Designing a nanobody against a SUEL-type lectin domain

The surface that the nanobody covers is mostly beta strand, edged by loops, with aromatic side chains lying among polar and charged ones. It belongs to a SUEL-type lectin domain-containing protein from Chelatococcus. All structures and binding outcomes here are computed predictions, not experimental measurements.

Target: MRSIRSTAAIAVAAAAGLLGPAAPVDAASCEASQPCIVVRQAQYGLPGGGGKTCSAYSSVSNLCLGRSSCEIKVNNELCGDPAPGSRKTLFVSWQCDPDNREYFDSVQEYATMTIACEAPR

Starting nanobody: QVQLQESGGGLVQAGGSLRLSCAASGYTFSSYANGWYRQAPGKEREFVAAINNLGFTIYADSVKGRFTISRDNAKNTVYLQMNSLKPEDTAVYYCAAFARRGFSADYWGQGTQVTVSS

This is the structural model for those sequences.
């Protein structure tokens, strides 16, 4: 459990422990200076559909929660192996709250995908 | 110079179908992702569908199961097959192209009107 870096509401830190390790207040929070990543869809497998994909939505959303940038290791731990014997691809789409434009990228298995929201210019 | 030209819009009865086409020129089509966006009067432009250069597709929830995006690299064309059309689908539809990532479209078409009457 990570040490929680305190939050104003502290709410709950609670779960201090517990449930979930700690999270902090930091300068990269969505409300501070950078848009938040909101994961919209995440598919892992072979392009073109055909039932050879699994949803990585929960895994990717959890990794990117509360962040303006996150790194996603692309491997079978995301949602299992939907296409044994084939090199798979992660496809992610996201928005950068409060902007409602759709962003997306794809990265092959064994690499790391970085998704990010940059400050508007 | 890059051009994206939409076609296939028009007036259709609710429950009907239309197929939009977007012919692309002036860039390496097979290396780009493509998307469709739409804008109804008084509303913000909203995402409809995208297909990347590898063939992964994504749809807005409001159109999933009714609309199908596809591409033909030999013709440098992206399509949007729209079935079971509803009056709420009435909008100007825009084709967009994205170099590698879809976070900002590099190119936009002029738009084609789709009107669905009840």
């Amino acid at each position: 459990m990570r040490s929680i870096r305190s939050t104003a509401a502290i709410a709950v830190a609670a779960a201090a422990g517990l449930l979930g390790p700690a999270a902090p207040v930091d300068a990269a929070s969505c409300e501070a200076s950078q848009p938040c990543i909101v994961v919209r869809q995440a598919q892992y497998g072979l392009p073109g559909g055909g039932g050879k994909t699994c949803s990585a939505y929960s895994s990717v959303s959890n990794l990117c929660l509360g962040r303006s940038s996150c790194e996603i290791k692309v491997n079978n731990e995301l949602c299992g192996d939907p296409a044994p014997g084939s090199r798979k691809t992660l496809f992610v789409s996201w928005q950068c709250d409060p902007d409602n434009r759709e962003y997306f990228d794809s990265v092959q298995e064994y690499a790391t995908m970085t998704i990010a929201c940059e400050a508007p210019r | 110079q890059v051009q994206l030209q939409e076609s296939g819009g028009g007036l259709v009865q609710a429950g009907g179908s239309l197929r939009l086409s977007c012919a692309a020129s002036g860039y390496t089509f097979s290396s780009y992702a493509n998307g469709w966006y739409r804008q109804a009067p008084g509303k913000e432009r909203e995402f409809v569908a995208a297909i990347n250069n590898l063939g992964f597709t994504i749809y807005a929830d409001s159109v999933k199961g009714r609309f199908t995006i596809s591409r033909d690299n030999a013709k440098n064309t992206v399509y949007l097959q729209m079935n079971s059309l509803k009056p709420e689908d009435t909008a100007v539809y825009y084709c967009a192209a994205f170099a590698r990532r879809g976070f900002s479209a590099d190119y936009w078409g002029q738009g084609t009107q789709v009107t669905v009457s009840s």

Numbering runs sequentially along each chain, without an antibody scheme. Each candidate is compared with the parent sequence, meaning the best design so far. Swaps are always in the binder.

1. N52S is expected to hurt. In CDR2, the binder's N52 rests against target F91 and hydrogen bonds to target S106. Serine keeps the aromatic contact but loses the bond, perhaps because it is too short in this pose.

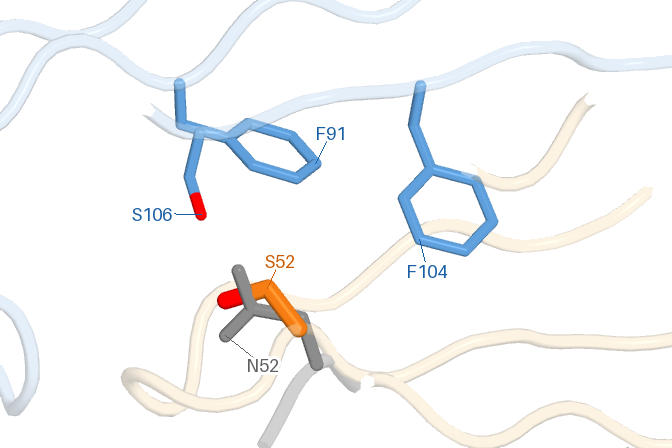
N52S near target F91, F104 and S106, with the old side chain gray, the new one orange and target residues blue. Each close-up shows one of several predicted models, with close polar atoms joined by dashes; some don't hold up in repeat predictions, and the text doesn't count them.

2. A50E + G55R underperforms badly in silico. In the parent, these CDR2 positions lie against target F104 and at the edge of target G48, respectively. The candidate has no reliable pose. Burying a charge beside a phenylalanine could be costly, but either swap may be responsible.

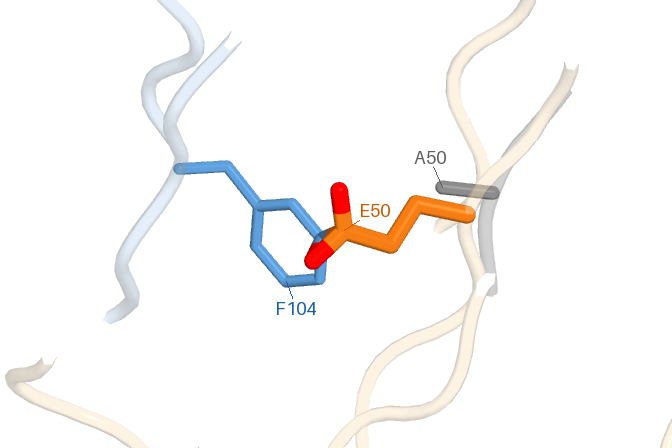
A50E beside target F104.

3. F98H outperforms the parent in silico and is carried forward. This CDR3 position touches target F104 with either ring, though histidine is smaller and more polar. Binder R101 gains a hydrogen bond to the backbone of target S106, and binder S104 replaces binder F103 against target Y103. The benefit may come from letting the loop resettle.

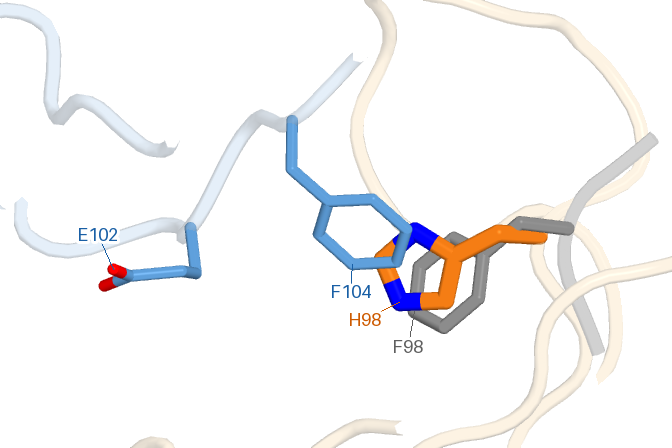
F98H with target E102 and F104.

4. F56M is expected to hurt. The CDR2 phenylalanine covers target Q43, L46, P47, T89 and F91. Methionine keeps these contacts except for L46, so in this setting the flexible chain may fill the patch less well than the ring.

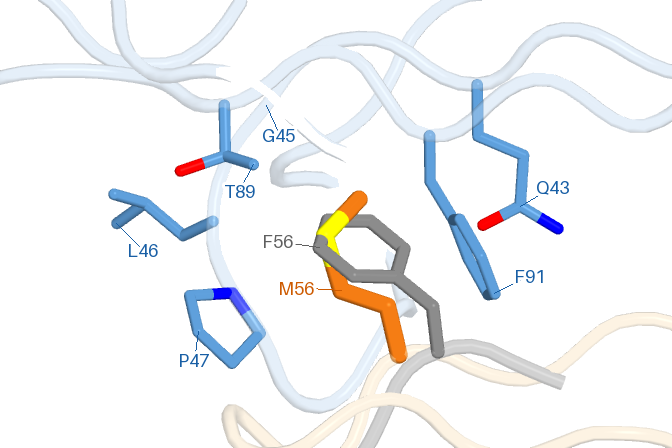
F56M among target Q43, L46, P47, T89 and F91.

5. With N52Y, the candidate underperforms by a wide margin in silico. The asparagine touches only target F91 in this parent, whereas tyrosine also reaches target F104, D105 and S106 and hydrogen bonds to the backbone of target V92 and D105. However, binder A33 leaves target F104, and binder T57 and R101 lose hydrogen bonds to target Q43 and S106. The large ring seems to win its contacts by displacing others.

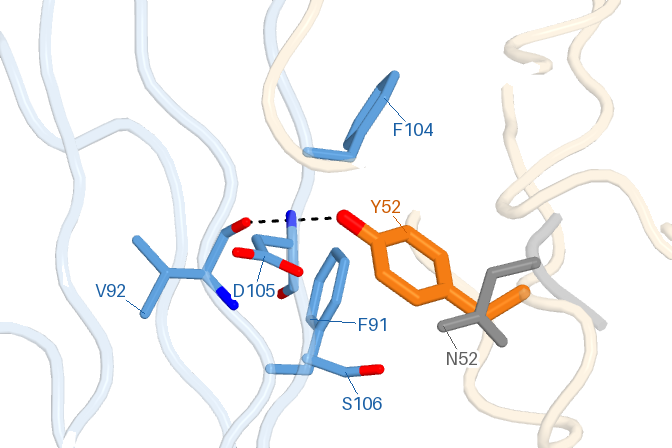
N52Y with target F91, V92, F104, D105 and S106.

6. N52S + I58L is expected to hurt considerably. Serine still touches target F91, while leucine, also in CDR2, keeps isoleucine's contacts with target Q41, F91 and S93 and adds E102. The losses lie elsewhere: binder T57 no longer bonds to target Q43, and binder R101 releases both target D105 and the S106 backbone. The blame cannot be divided between the swaps.

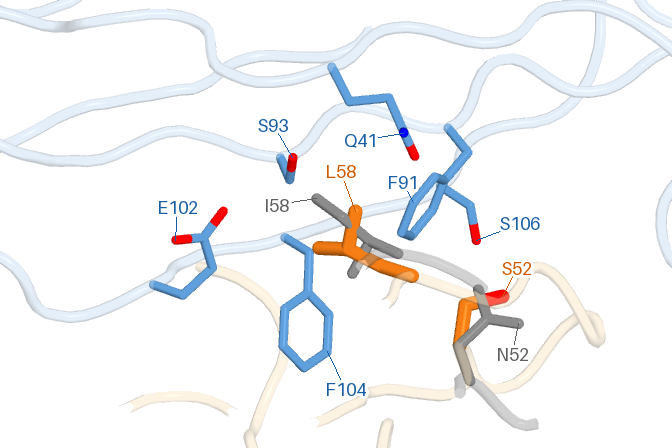
N52S + I58L with target Q41, F91, S93, E102, F104 and S106.

7. R101G underperforms sharply in silico. The CDR3 arginine forms a salt bridge with target D105 and a hydrogen bond to the backbone of target S106. Glycine only grazes target F104 and D105, and may also loosen the loop, since binder S104 loses its contacts. A new salt bridge from binder D61 to target R40 does not compensate.

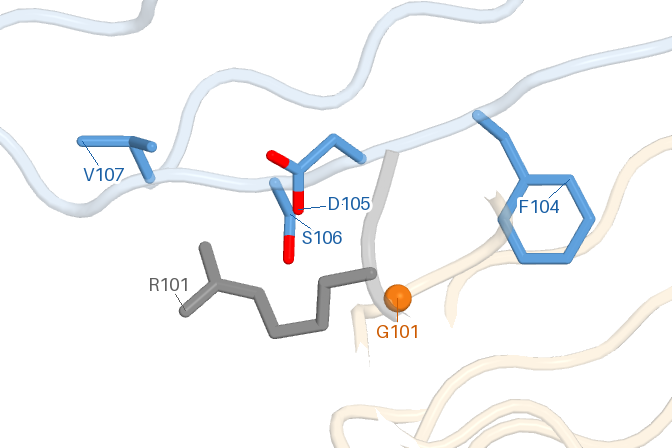
R101G near target F104, D105 and S106.

8. A33I + F103L is expected to hurt a great deal. In CDR1, isoleucine meets target F104 as alanine does. In CDR3, leucine all but loses the phenylalanine's contact with target E118. Binder R101 again gives up its bonds to target D105 and S106. Extra bulk at position 33 might shift the binder, though this pair does not isolate that effect.

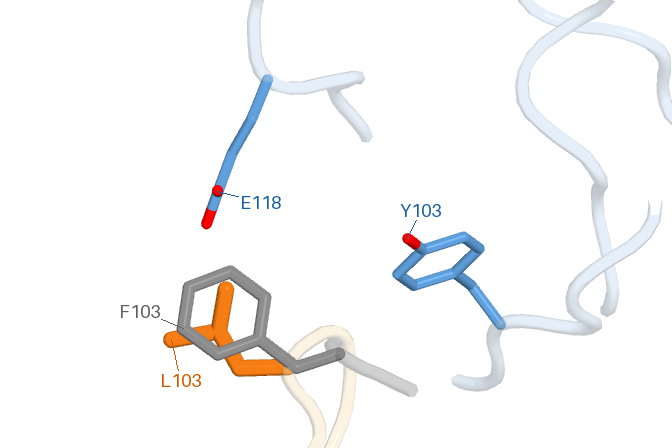
F103L with target Y103 and E118.

9. F56M + I58L is expected to help, and both swaps enter the parent sequence. Methionine holds target P47, T89 and F91 but lets go of Q43 and L46. Leucine keeps target Q41 and F91 and trades S93 for F104, so it now touches both aromatic rings. Binder A33 leaves target F104, while binder Y32 gains contact with target D105 and hydrogen bonds to S106. Each swap has appeared in a losing candidate, which suggests that these neighbors fit best in combination.

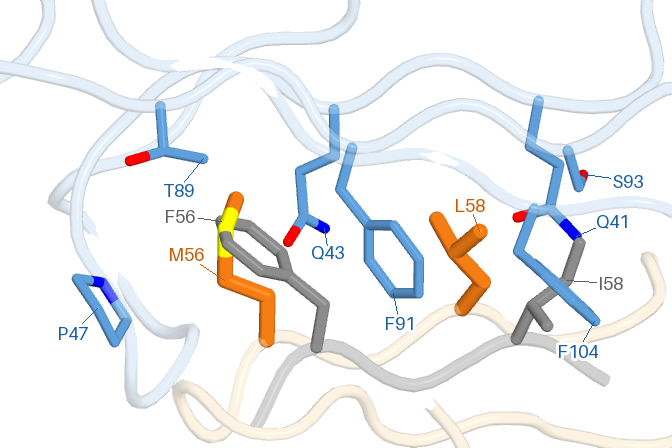
F56M + I58L with target Q41, Q43, P47, T89, F91, S93 and F104.

10. On this parent, R101G underperforms in silico. The salt bridge to target D105 disappears, leaving glycine only a faint contact there, and binder Y32 loses its hold on target D105 and S106. The arginine may support neighboring contacts as well as its own.

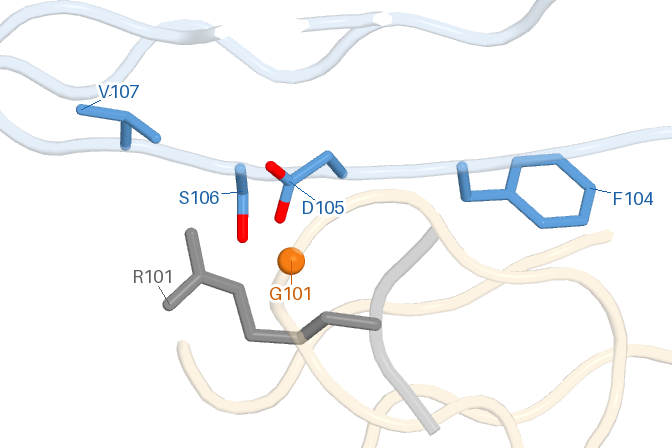
R101G beside target F104, D105 and S106.

11. L58Q is expected to hurt severely. The parent's leucine nestles against target Q41, F91 and F104, but with glutamine no dependable binding arrangement emerges. The two side chains are similar in size, so the likely problem is a polar amide where the aromatic rings favor hydrocarbon.

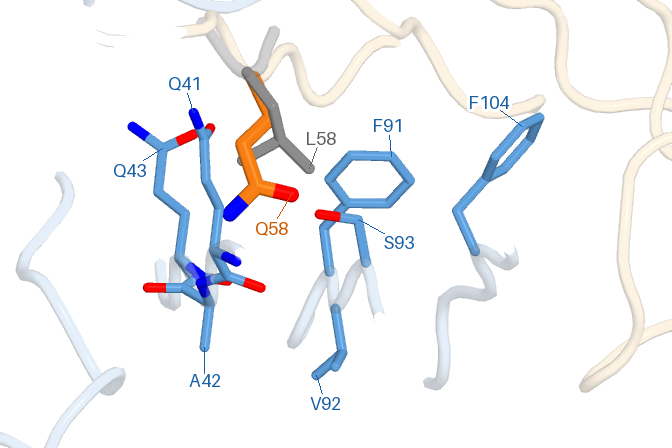
L58Q among target Q41, F91, S93 and F104.

12. N52S now outperforms the parent in silico and is kept. Unlike in candidate 1, serine preserves both the contact with target F91 and the hydrogen bond to target S106. Binder Y32 loses its contacts, but binder A50, L54 and M56 newly reach target F91, S106 and Y44, respectively. With M56 and L58 in place, the smaller residue plausibly lets CDR2 settle closer.

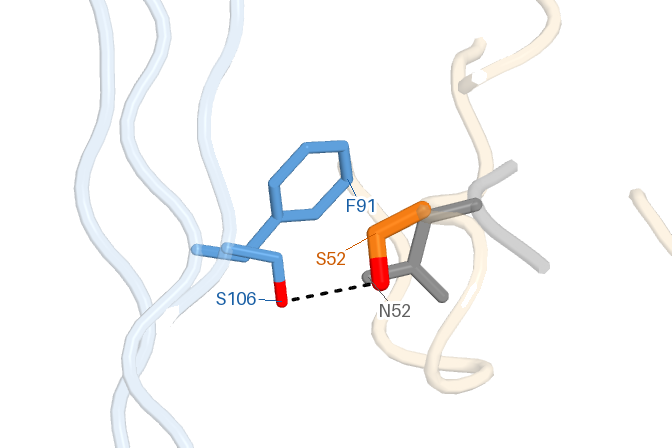
N52S with target F91 and S106.

13. F103L leaves the computed outcome about the same, so the parent stands. The CDR3 phenylalanine has no consistent partner here, and leucine merely brushes target P120. This hints that A33I caused the trouble in candidate 8, although the parent was different then.

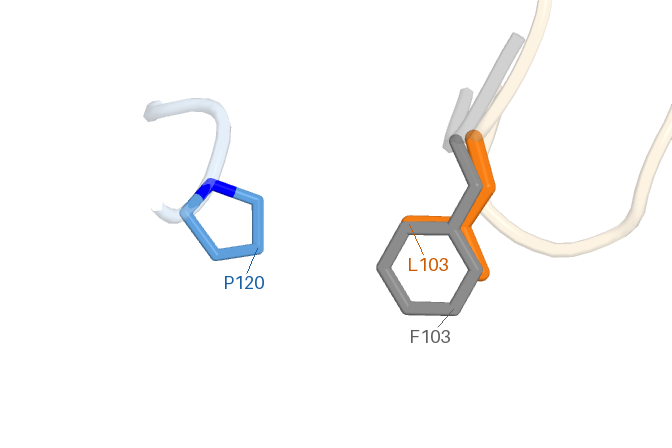
F103L near target P120.

14. S104P is expected to hurt. The backbone of this CDR3 serine hydrogen bonds to target R101. Proline touches target R101 and Y103 but lacks that bond, possibly because it constrains the loop and has no backbone NH. Binder S52 and L54 lose target S106, and binder R100 loses its salt bridge to target D105. Binder R101 takes over that bridge, and binder E44 and G102 gain hydrogen bonds, without making up the difference.

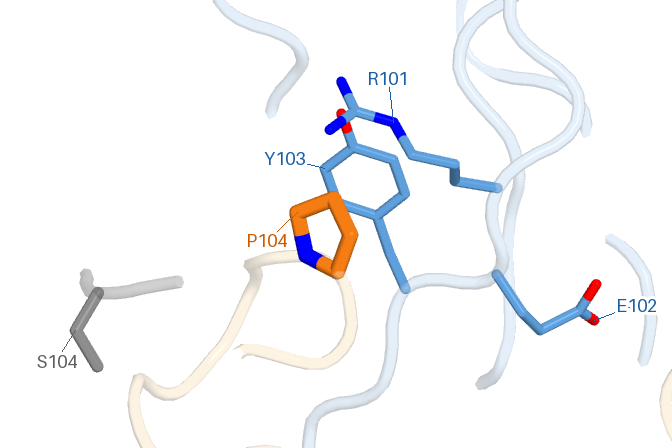
S104P with target R101, E102 and Y103, the old binder laid onto the new pose.

15. R101N is expected neither to help nor to hurt, and is not retained. Asparagine preserves the arginine's backbone-to-backbone bond with target F104 and its hydrogen bond to the backbone of target T114. It gives up packing against target D105 and T114 and touches W94 instead. Because binder R100 supplies the salt bridge to target D105 in this parent, the charge at position 101 appears dispensable.

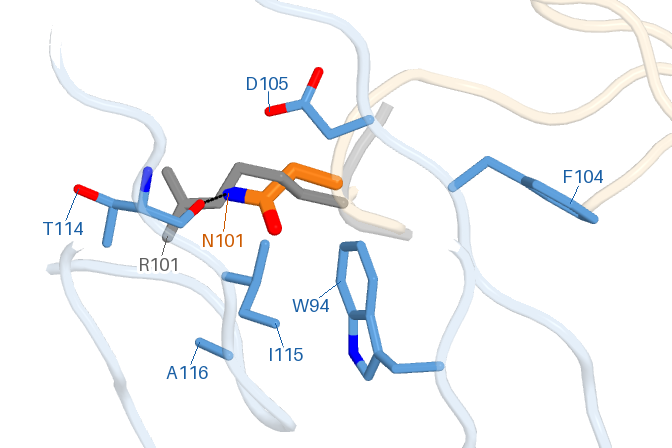
R101N with target W94, F104, D105 and T114.

16. A50Y + R100Y underperforms heavily in silico, and its placement on the target is uncertain. In the parent, binder A50 fits against target F91 and F104, while binder R100 in CDR3 pairs with target D105. Tyrosine could crowd the first site and cannot form a salt bridge at the second. Either change might account for the loss.

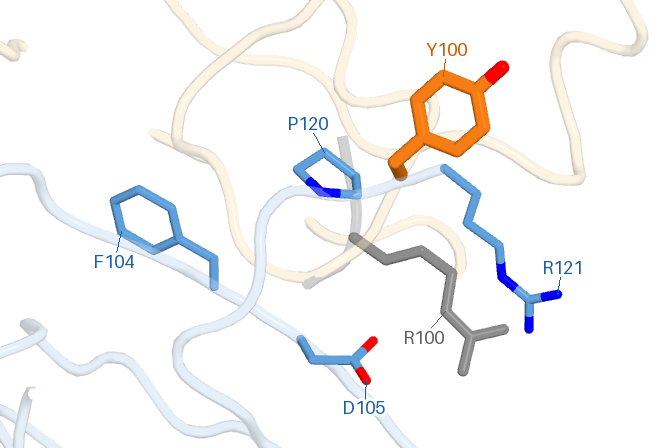
R100Y with target F104, D105, P120 and R121.

The best design overall is candidate 12, which carries N52S + F56M + I58L + F98H. It far outperforms the starting nanobody in silico, and its interface is predicted with confidence.

Final nanobody: QVQLQESGGGLVQAGGSLRLSCAASGYTFSSYANGWYRQAPGKEREFVAAISNLGMTLYADSVKGRFTISRDNAKNTVYLQMNSLKPEDTAVYYCAAHARRGFSADYWGQGTQVTVSS

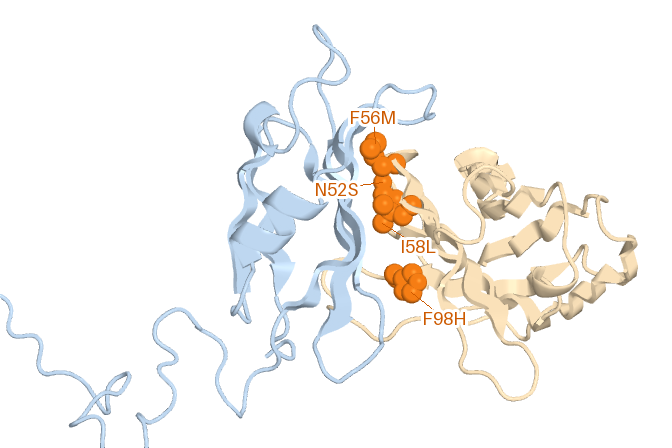
The final complex, with the target pale blue, the binder pale orange and side chains that differ from the start as orange spheres.

The predictions favor a binder that covers target F91 and F104 with closely fitted, mostly nonpolar side chains. Binder A50 and L58 touch both rings, and F47 and H98 add to the cover on target F104. Position 58 favors a hydrophobic residue, with leucine working alongside M56, which stretches from target F91 and T89 to the Q43 to P47 segment. In that setting, position 52 favors a small hydrogen-bonding residue facing target S106.

In CDR3, the predictions favor histidine over phenylalanine at position 98, an arginine placed to pair with target D105, and a loop able to bond to the backbone of target F104 and T114. Binder position 103 tolerates leucine in the final design, and position 101 tolerates asparagine once R100 holds the salt bridge. The choices to avoid are tyrosine at 52, glutamine at 58, glycine at 101 and proline at 104. Larger residues at 33 and 50 are also suspect, although they appear only in paired swaps.